# Redesigning a Helical Minibinder Against a DUF222 Domain

## The target and its site

The target is a DUF222 domain-containing protein from the bacterium Gordonia, possibly one domain of the full-length sequence; DUF marks a domain of unknown function.

Target sequence: MATRTTVRTEFLCDVYTCALEGGIGYWSTCTDYRWSSDPRATVEESSGDPHVITLDTIARGVNSIVNGAAMIPDVQRRRIAAAVRTHDAETIDATDADAIVQAALFGSLVYG

The binder is a 75-residue helical minibinder, and this is its starting sequence: MLEEILKMFLSQAGDLLTEEAIRKFKRYAKEGDAQDVRAEGFHSIQATKGEKDKRRIFLALRSTFRRYQKLKKAQ

Computed backbone of the complex, before any changes:
Amino acid sequence: MATRTTVRTEFLCDVYTCALEGGIGYWSTCTDYRWSSDPRATVEESSGDPHVITLDTIARGVNSIVNGAAMIPDVQRRRIAAAVRTHDAETIDATDADAIVQAALFGSLVYG
Amino acid sequence: MLEEILKMFLSQAGDLLTEEAIRKFKRYAKEGDAQDVRAEGFHSIQATKGEKDKRRIFLALRSTFRRYQKLKKAQ
Repeated sequence: MATRTTVRTEFLCDVYTCALEGGIGYWSTCTDYRWSSDPRATVEESSGDPHVITLDTIARGVNSIVNGAAMIPDVQRRRIAAAVRTHDAETIDATDADAIVQAALFGSLVYG
Repeated sequence: MLEEILKMFLSQAGDLLTEEAIRKFKRYAKEGDAQDVRAEGFHSIQATKGEKDKRRIFLALRSTFRRYQKLKKAQ
């Protein structure tokens, strides 16, 4: 459990919406999507495996990318780390948001 | 304020939407329901064929709601 600043929460929420609306649809089907007061989505892989995505999920993905635990390309890792340091979600594109979700759920890029 | 932001969204992506979807957008915006406006945007992305057209709707929706949040904070 982590206490979040308002700036951190807004950053995580922007990544969350980018992922759900633009990033992960090619490998998942979203069955429930909530963005405002309690960001939460349910997605299913084509295998049927369900996942719940929350701001905690996004935070875990970001943290694992920044600390080097997640298996993603170094260029993408450095790009995401820079965005995290400045709380600048505008530089996070749909591909980056996808990587953040996959890092959280799988520890690496499984799809793409 | 939400109705004004919706006009921006529709100017960018309205040609890709059904008449039914546009009616829903307008109703939700008039009621001040930002959650349902964004959810309808997500539904429109899912329902649209073609990756280029989906991307247009996604980018329009993202831009629209970034402006909406800035305007709310300026209050």

Every structure here is a model, and every gain, loss or tie is a computed estimate, not a measurement.

The site combines three kinds of surface. Target helices supply acidic residues, among them Glu10, Asp14, Glu21 and Glu90. Strand residues Cys30, Tyr33 and Arg34 lie beside them, and a loop presents Trp35 and Ser36.

The starting binder meets this site with its third and fourth helices. On helix 3, Gln35 hydrogen-bonds to Ser36 and to the backbone of Trp35 and Ser36, Arg38 forms a salt bridge with Glu21, and Phe42 packs against Leu20, Glu21, Cys30 and Tyr33. On helix 4, Phe58 packs on Cys18, Glu21 and Gly22, Arg62 hydrogen-bonds to the backbone of Ala89 and Ile92, Phe65 stacks its bulk against Trp35, Arg66 lies on Glu90, and Lys73 pairs with Glu10.

Each variant below is compared with the incumbent, the best design so far.

## Ala34Ile/Arg66His

The first variant carries two mutations. Ala34, on helix 3, only grazes target Trp35; isoleucine is larger and still nonpolar. Arg66, on helix 4, packs on target Glu90; histidine is shorter and less reliably charged.

The predicted outcome of Ala34Ile/Arg66His is a large loss of binding to the target. The starting design remains the incumbent. The modelled complex has no dependable arrangement, so new contacts cannot be read. Extra bulk at 34 and weaker positive charge at 66 are both plausible causes, and the pair does not separate them.

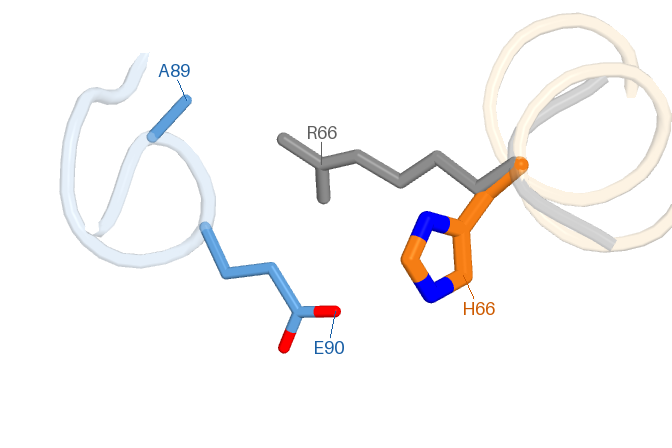
Close-up of Arg66His near target residues Ala89 and Glu90, with the old side chain gray, the new one orange and the target's residues blue. Here and below, any dashes link polar atoms that lie close in one sampled model; the discussion ignores those that don't recur across predictions.

## Gln35Asp

Gln35 of the binder hydrogen-bonds to target Ser36 and to the backbone of Trp35 and Ser36. Aspartate is shorter and brings a negative charge.

Affinity class for Gln35Asp: predicted unaltered. The incumbent stays in place. Asp35 keeps its hydrogen bonds to Ser36, side chain and backbone, but loses the one to the backbone of Trp35. The added charge may offset the lost reach.

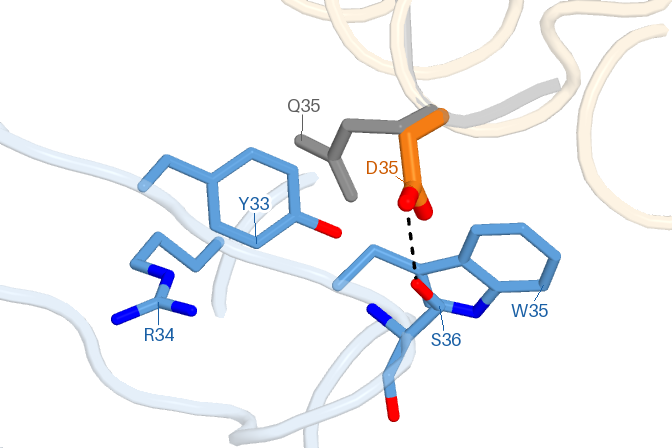
Close-up of Gln35Asp near target residues Tyr33, Arg34, Trp35 and Ser36.

## Lys7Asn/Gln35Glu

Lys7, on helix 1, has no steady contact with the target, and asparagine removes its charge. At position 35, glutamate replaces the same glutamine, keeping its length while adding a negative charge.

The Lys7Asn/Gln35Glu variant is modelled as a far stronger binder than the incumbent. Both mutations are carried forward. Glu35 hydrogen-bonds to the backbone of Trp35 and Ser36 and packs on Ser36, while Asn7 still touches nothing steadily. Glutamate combines glutamine's length with aspartate's charge, which may suit a site next to target Arg34, though this pair alone cannot assign the credit.

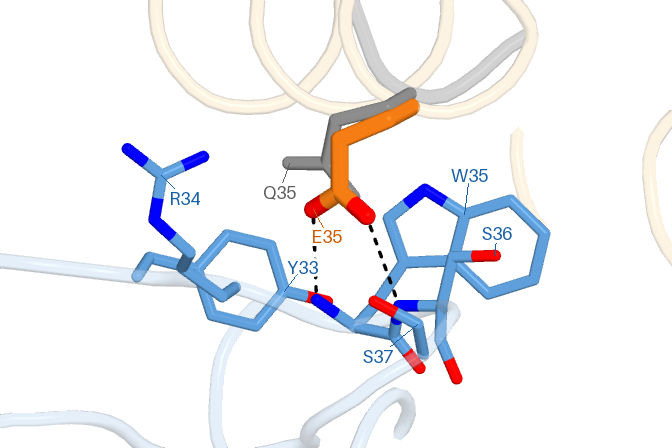
Close-up of Gln35Glu near target residues Arg34, Trp35 and Ser36.

## Glu35Arg/Ile45Lys

Glu35 now holds the backbone of target Trp35 and Ser36; arginine reverses its charge. Ile45, farther along helix 3, only brushes target Glu21, and lysine puts a positive charge there.

Entry note: the Glu35Arg/Ile45Lys variant is predicted to bind the target far less tightly than the incumbent, which is retained. No trustworthy set of contacts emerges from the model. A positive residue 35 near target Arg34 is a likely source of repulsion, but the lysine may also contribute.

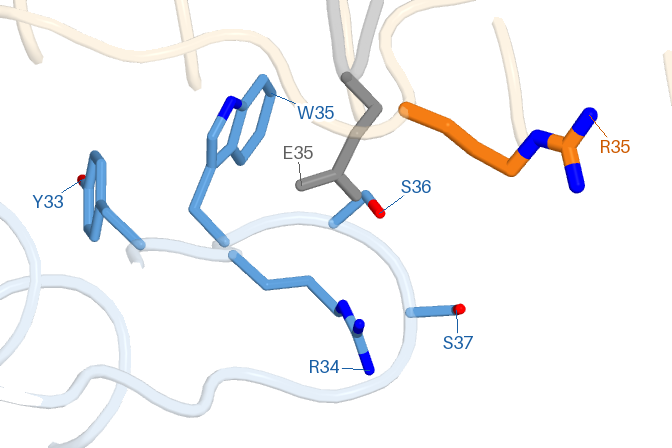
Close-up of Glu35Arg near target residues Arg34, Trp35 and Ser36.

## Thr18Ser

Thr18 sits in a binder loop without steady target contact. Serine keeps the hydroxyl and drops a methyl group.

The predicted outcome of Thr18Ser is no real change in binding to the target. The incumbent keeps its threonine. Ser18 also lacks steady contact, as might be expected of a small, conservative change away from the interface.

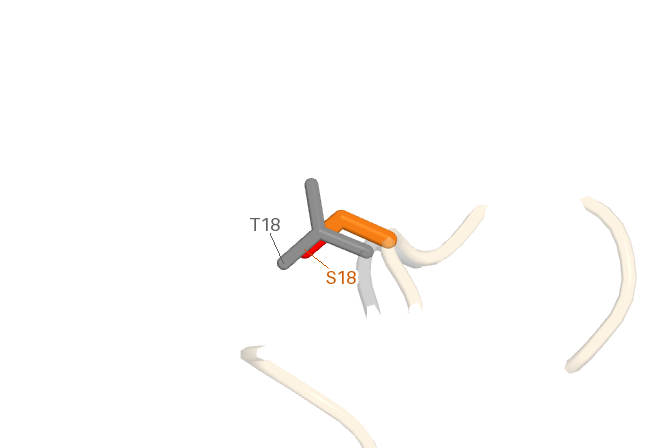
Close-up of Thr18Ser, with no target residue close enough to be drawn.

## Ser63Arg/Gln69Met

Both positions are on helix 4. Ser63 has no steady target contact, and arginine makes it large and positive. Gln69 just reaches target Trp35, and methionine replaces its polar end with a nonpolar one.

Affinity class for Ser63Arg/Gln69Met: predicted improved. Both mutations join the incumbent. Met69 now packs on Trp35, a reasonable match of nonpolar side chain to aromatic ring, while Arg63 gains no steady contact. The methionine offers the clearer explanation, but neither mutation was modelled alone.

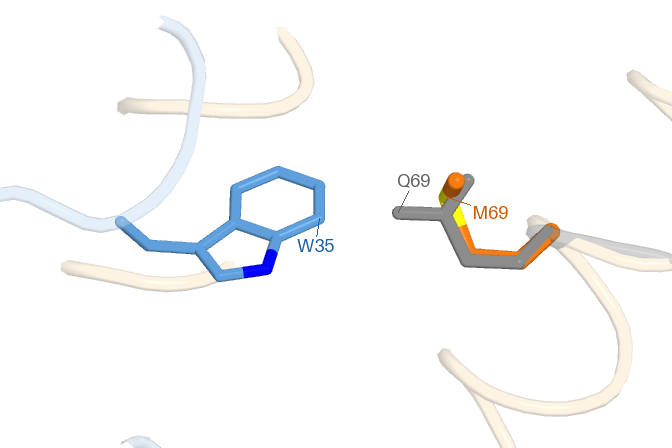
Close-up of Gln69Met near target residue Trp35.

## Glu35Pro/Leu61Phe

Glu35 still hydrogen-bonds to the backbone of target Trp35 and Ser36; proline is a poor fit within a helix. Leu61, on helix 4, lightly touches target Glu21, and phenylalanine enlarges it.

The Glu35Pro/Leu61Phe variant is computed to be a far weaker binder than the incumbent, which stands. Its contacts cannot be read with confidence. Proline removes the acidic side chain and probably disturbs helix 3, although the larger residue 61 may also matter.

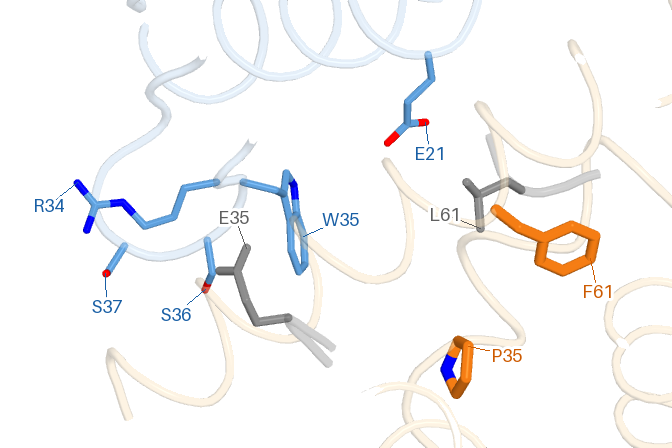
Close-up of Glu35Pro and Leu61Phe near target residues Glu21, Arg34, Trp35 and Ser36.

## Ala34Arg

Ala34 now packs its small side chain on target Trp35. Arginine is much longer and positively charged.

Entry note: the Ala34Arg variant is predicted to bind the target far less tightly than the incumbent, and alanine is kept. Arg34 of the binder still packs on Trp35, so the listed contact does not explain the drop. The likely problem is fitting a bulky, charged group where a small one sat.

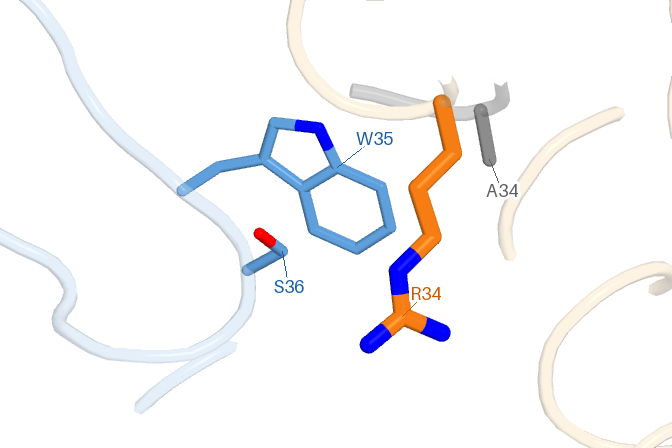
Close-up of Ala34Arg near target residues Trp35 and Ser36.

## Glu35Tyr

Glu35 retains its hydrogen bonds to the backbone of target Trp35 and Ser36. Tyrosine is bulkier and aromatic, and normally uncharged.

The predicted outcome of Glu35Tyr is a large loss of binding to the target. The incumbent is unchanged. The model offers no reliable contacts for Tyr35. Losing the acidic group while adding bulk probably suits this position poorly.

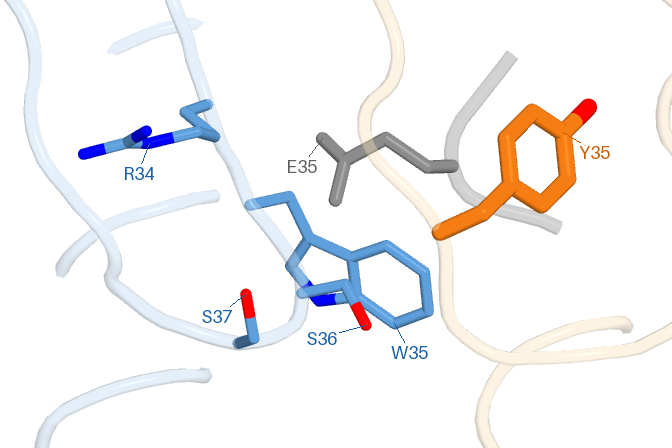
Close-up of Glu35Tyr near target residues Arg34, Trp35 and Ser36.

## Phe25Met

Phe25 is on helix 2, without steady target contact. Methionine is also nonpolar, but flexible and not aromatic.

Affinity class for Phe25Met: predicted improved. The mutation is carried forward. Met25 makes no steady contact either, yet the backbones of Ala34 and Glu35 each gain a hydrogen bond to target Trp35. The effect therefore seems indirect, perhaps a small shift within the binder; the contacts do not show how it arises.

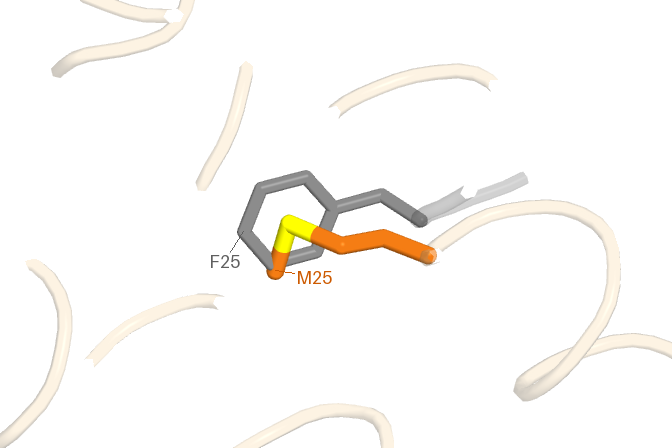
Close-up of Phe25Met, with no target residue close enough to be drawn.

## Ala39Tyr/Ile45His

Ala39, on helix 3, slightly touches target Tyr33, and tyrosine adds a large aromatic ring. Ile45 grazes target Glu21, and histidine makes it polar.

The Ala39Tyr/Ile45His variant is modelled as a far weaker binder than the incumbent, which remains. The binder adopts a different pose, in which the backbone of Tyr39 hydrogen-bonds to Glu21 and His45 scarcely meets target Tyr26. The bulk of Tyr39 may force the shift, but His45 cannot be excluded.

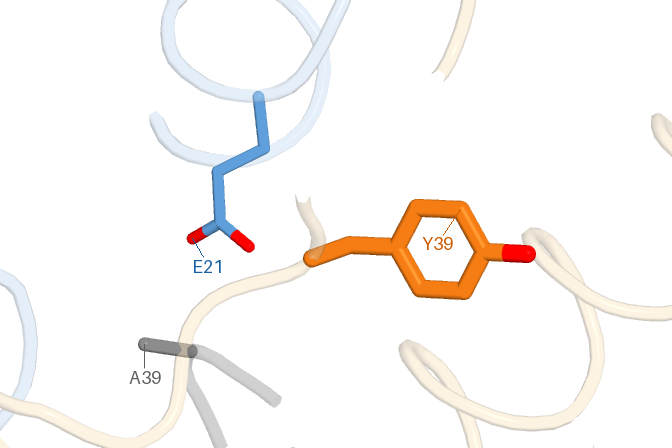
Close-up of Ala39Tyr near target residue Glu21.

## Glu35Asp/Arg62Ala

Glu35 now packs on target Arg34, Trp35 and Ser36, with hydrogen bonds from its side chain and backbone. Aspartate keeps the charge but is shorter. Arg62, on helix 4, forms a salt bridge with target Asp14, packs on Cys18 and hydrogen-bonds to the backbone of Ala89 and Ile92; alanine can do little of this.

Entry note: the Glu35Asp/Arg62Ala variant is predicted to bind the target far less tightly than the incumbent, so neither mutation is kept. The new interface is not confidently modelled. Loss of the positive charge opposite Asp14 is a likely contributor, alongside the shorter acid at 35.

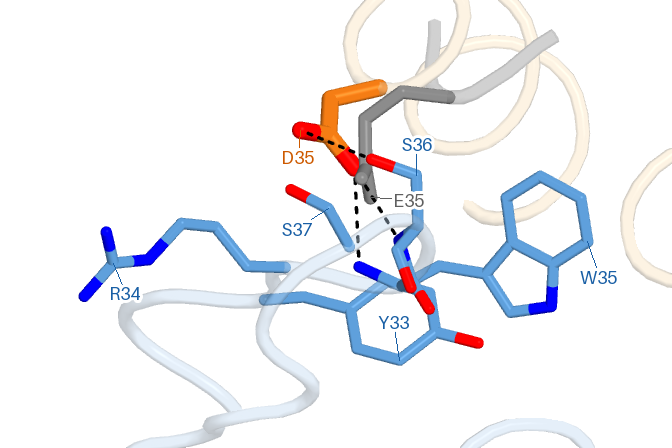
Close-up of Glu35Asp near target residues Arg34, Trp35 and Ser36.

## Ala34Ser/Glu35Asp

Here the shorter acid at 35 is paired with a change next door. The backbone of Ala34 hydrogen-bonds to target Trp35; serine is still small, but polar. Glu35 has the contacts just described.

The predicted outcome of Ala34Ser/Glu35Asp is a large loss of binding to the target. The incumbent persists. Asp35 still hydrogen-bonds to the backbone of Trp35 and Ser36, but no longer packs on Arg34, and both backbone hydrogen bonds to Trp35 are gone. The shorter side chain may reach Arg34 less well, though Ser34 may share the blame.

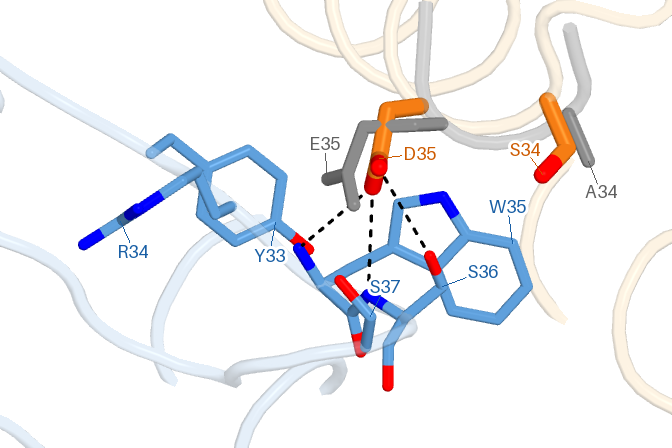
Close-up of Glu35Asp and Ala34Ser near target residues Arg34, Trp35 and Ser36.

## Ala39Phe/Arg66Lys

Ala39 again contacts target Tyr33 only lightly, and phenylalanine is a large nonpolar replacement. Arg66 forms a salt bridge with target Asp14, packs on Glu90 and hydrogen-bonds to the backbone of Ala89; lysine keeps the positive charge.

Affinity class for Ala39Phe/Arg66Lys: predicted severely compromised. The incumbent is kept. Lys66 pairs with both Asp14 and Glu90 but loses the hydrogen bond to Ala89, while Phe39 gains little. Elsewhere, the backbone hydrogen bonds from 34 and 35 to Trp35 vanish, as does Arg38's packing on Glu21. Bulk at 39 could disturb helix 3, but the pair leaves this unsettled.

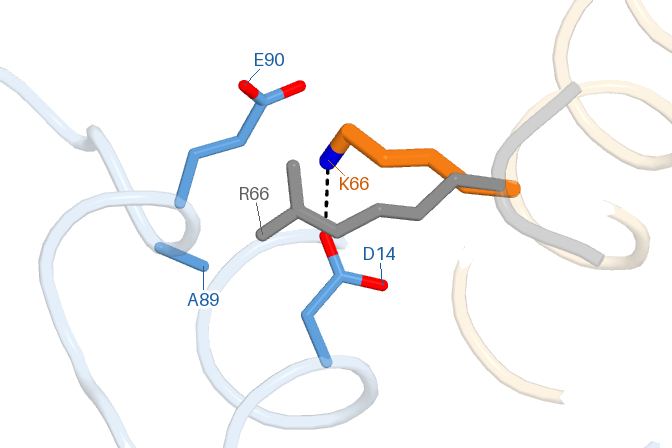
Close-up of Arg66Lys near target residues Asp14, Ala89 and Glu90.

## Glu35Gln

This single mutation returns position 35 to its starting residue. Glu35 packs on target Arg34, Trp35 and Ser36 and hydrogen-bonds to Trp35 and Ser36; glutamine is similar in size but neutral.

The Glu35Gln variant is computed to be a far weaker binder than the incumbent, which retains glutamate. Gln35 packs only on Arg34, and Arg66 loses its hydrogen bond to the backbone of Ala89. With size nearly constant, the missing negative charge is the likeliest cause.

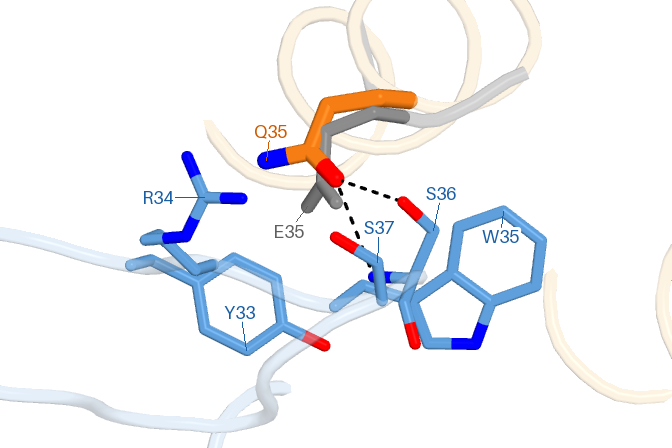
Close-up of Glu35Gln near target residues Arg34, Trp35 and Ser36.

## Phe65Trp

Phe65, on helix 4, packs on target Trp35. Tryptophan is also aromatic, but larger.

Entry note: the Phe65Trp variant is predicted to bind the target far less tightly than the incumbent, so phenylalanine stays. Trp65 still packs on Trp35, but Met69 no longer does, Ala34 loses its backbone hydrogen bond there, and Arg38 stops packing on Glu21. The extra size probably crowds these neighbours.

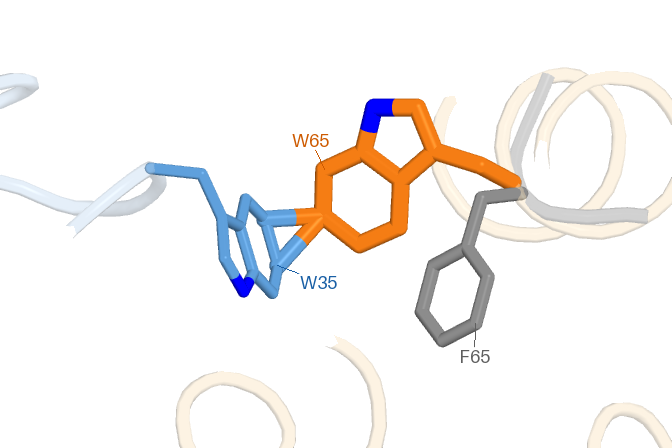
Close-up of Phe65Trp near target residue Trp35.

## The final design

The best design overall is the incumbent carrying Lys7Asn, Phe25Met, Gln35Glu, Ser63Arg and Gln69Met. It is predicted to bind far more strongly than the starting design, through a confidently modelled interface.

Final binder sequence: MLEEILNMFLSQAGDLLTEEAIRKMKRYAKEGDAEDVRAEGFHSIQATKGEKDKRRIFLALRRTFRRYMKLKKAQ

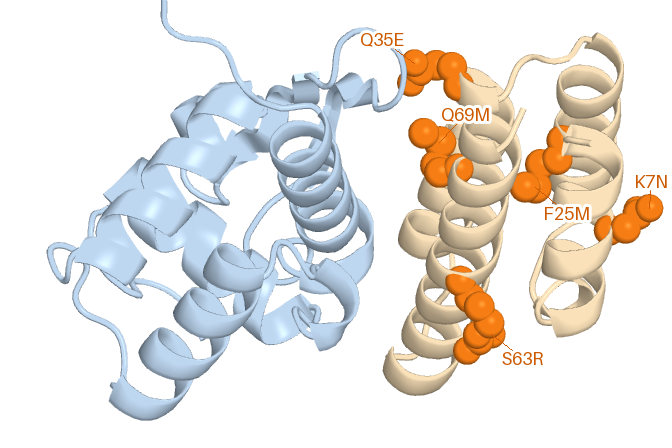
The whole final complex, with the target pale blue, the binder pale orange and the side chains that differ from the start shown as orange spheres.

## What this target wants from a binder

The predictions favor glutamate at position 35, facing target Arg34, Trp35 and Ser36. Glutamine alone costs much of the predicted affinity, so charge appears to matter; aspartate merely matches glutamine in the starting design and appears only in losing pairs later, so length probably matters too. Arginine, proline and tyrosine also fare badly, though the first two were tested with partners.

Around target Trp35, the predictions favor a close nonpolar fit: a small residue at 34, phenylalanine at 65 and, less certainly, methionine at 69. Arginine at 34 and tryptophan at 65 each fail alone. Large aromatics at 39 are best avoided, with the caution that both came in pairs.

Facing the target's acidic helices, arginines at 62 and 66 look worth keeping, since they meet Asp14 and the backbone of Ala89. Their replacements were never isolated, so this advice is tentative. Arg38 and Lys73 pair with Glu21 and Glu10, while Phe42 and Phe58 fill nonpolar contacts; none of these four was varied, so their importance is inferred from contacts alone.

Finally, residues away from the interface deserve attention. Phe25Met improves the prediction without touching the target, whereas Thr18Ser changes nothing noticeable.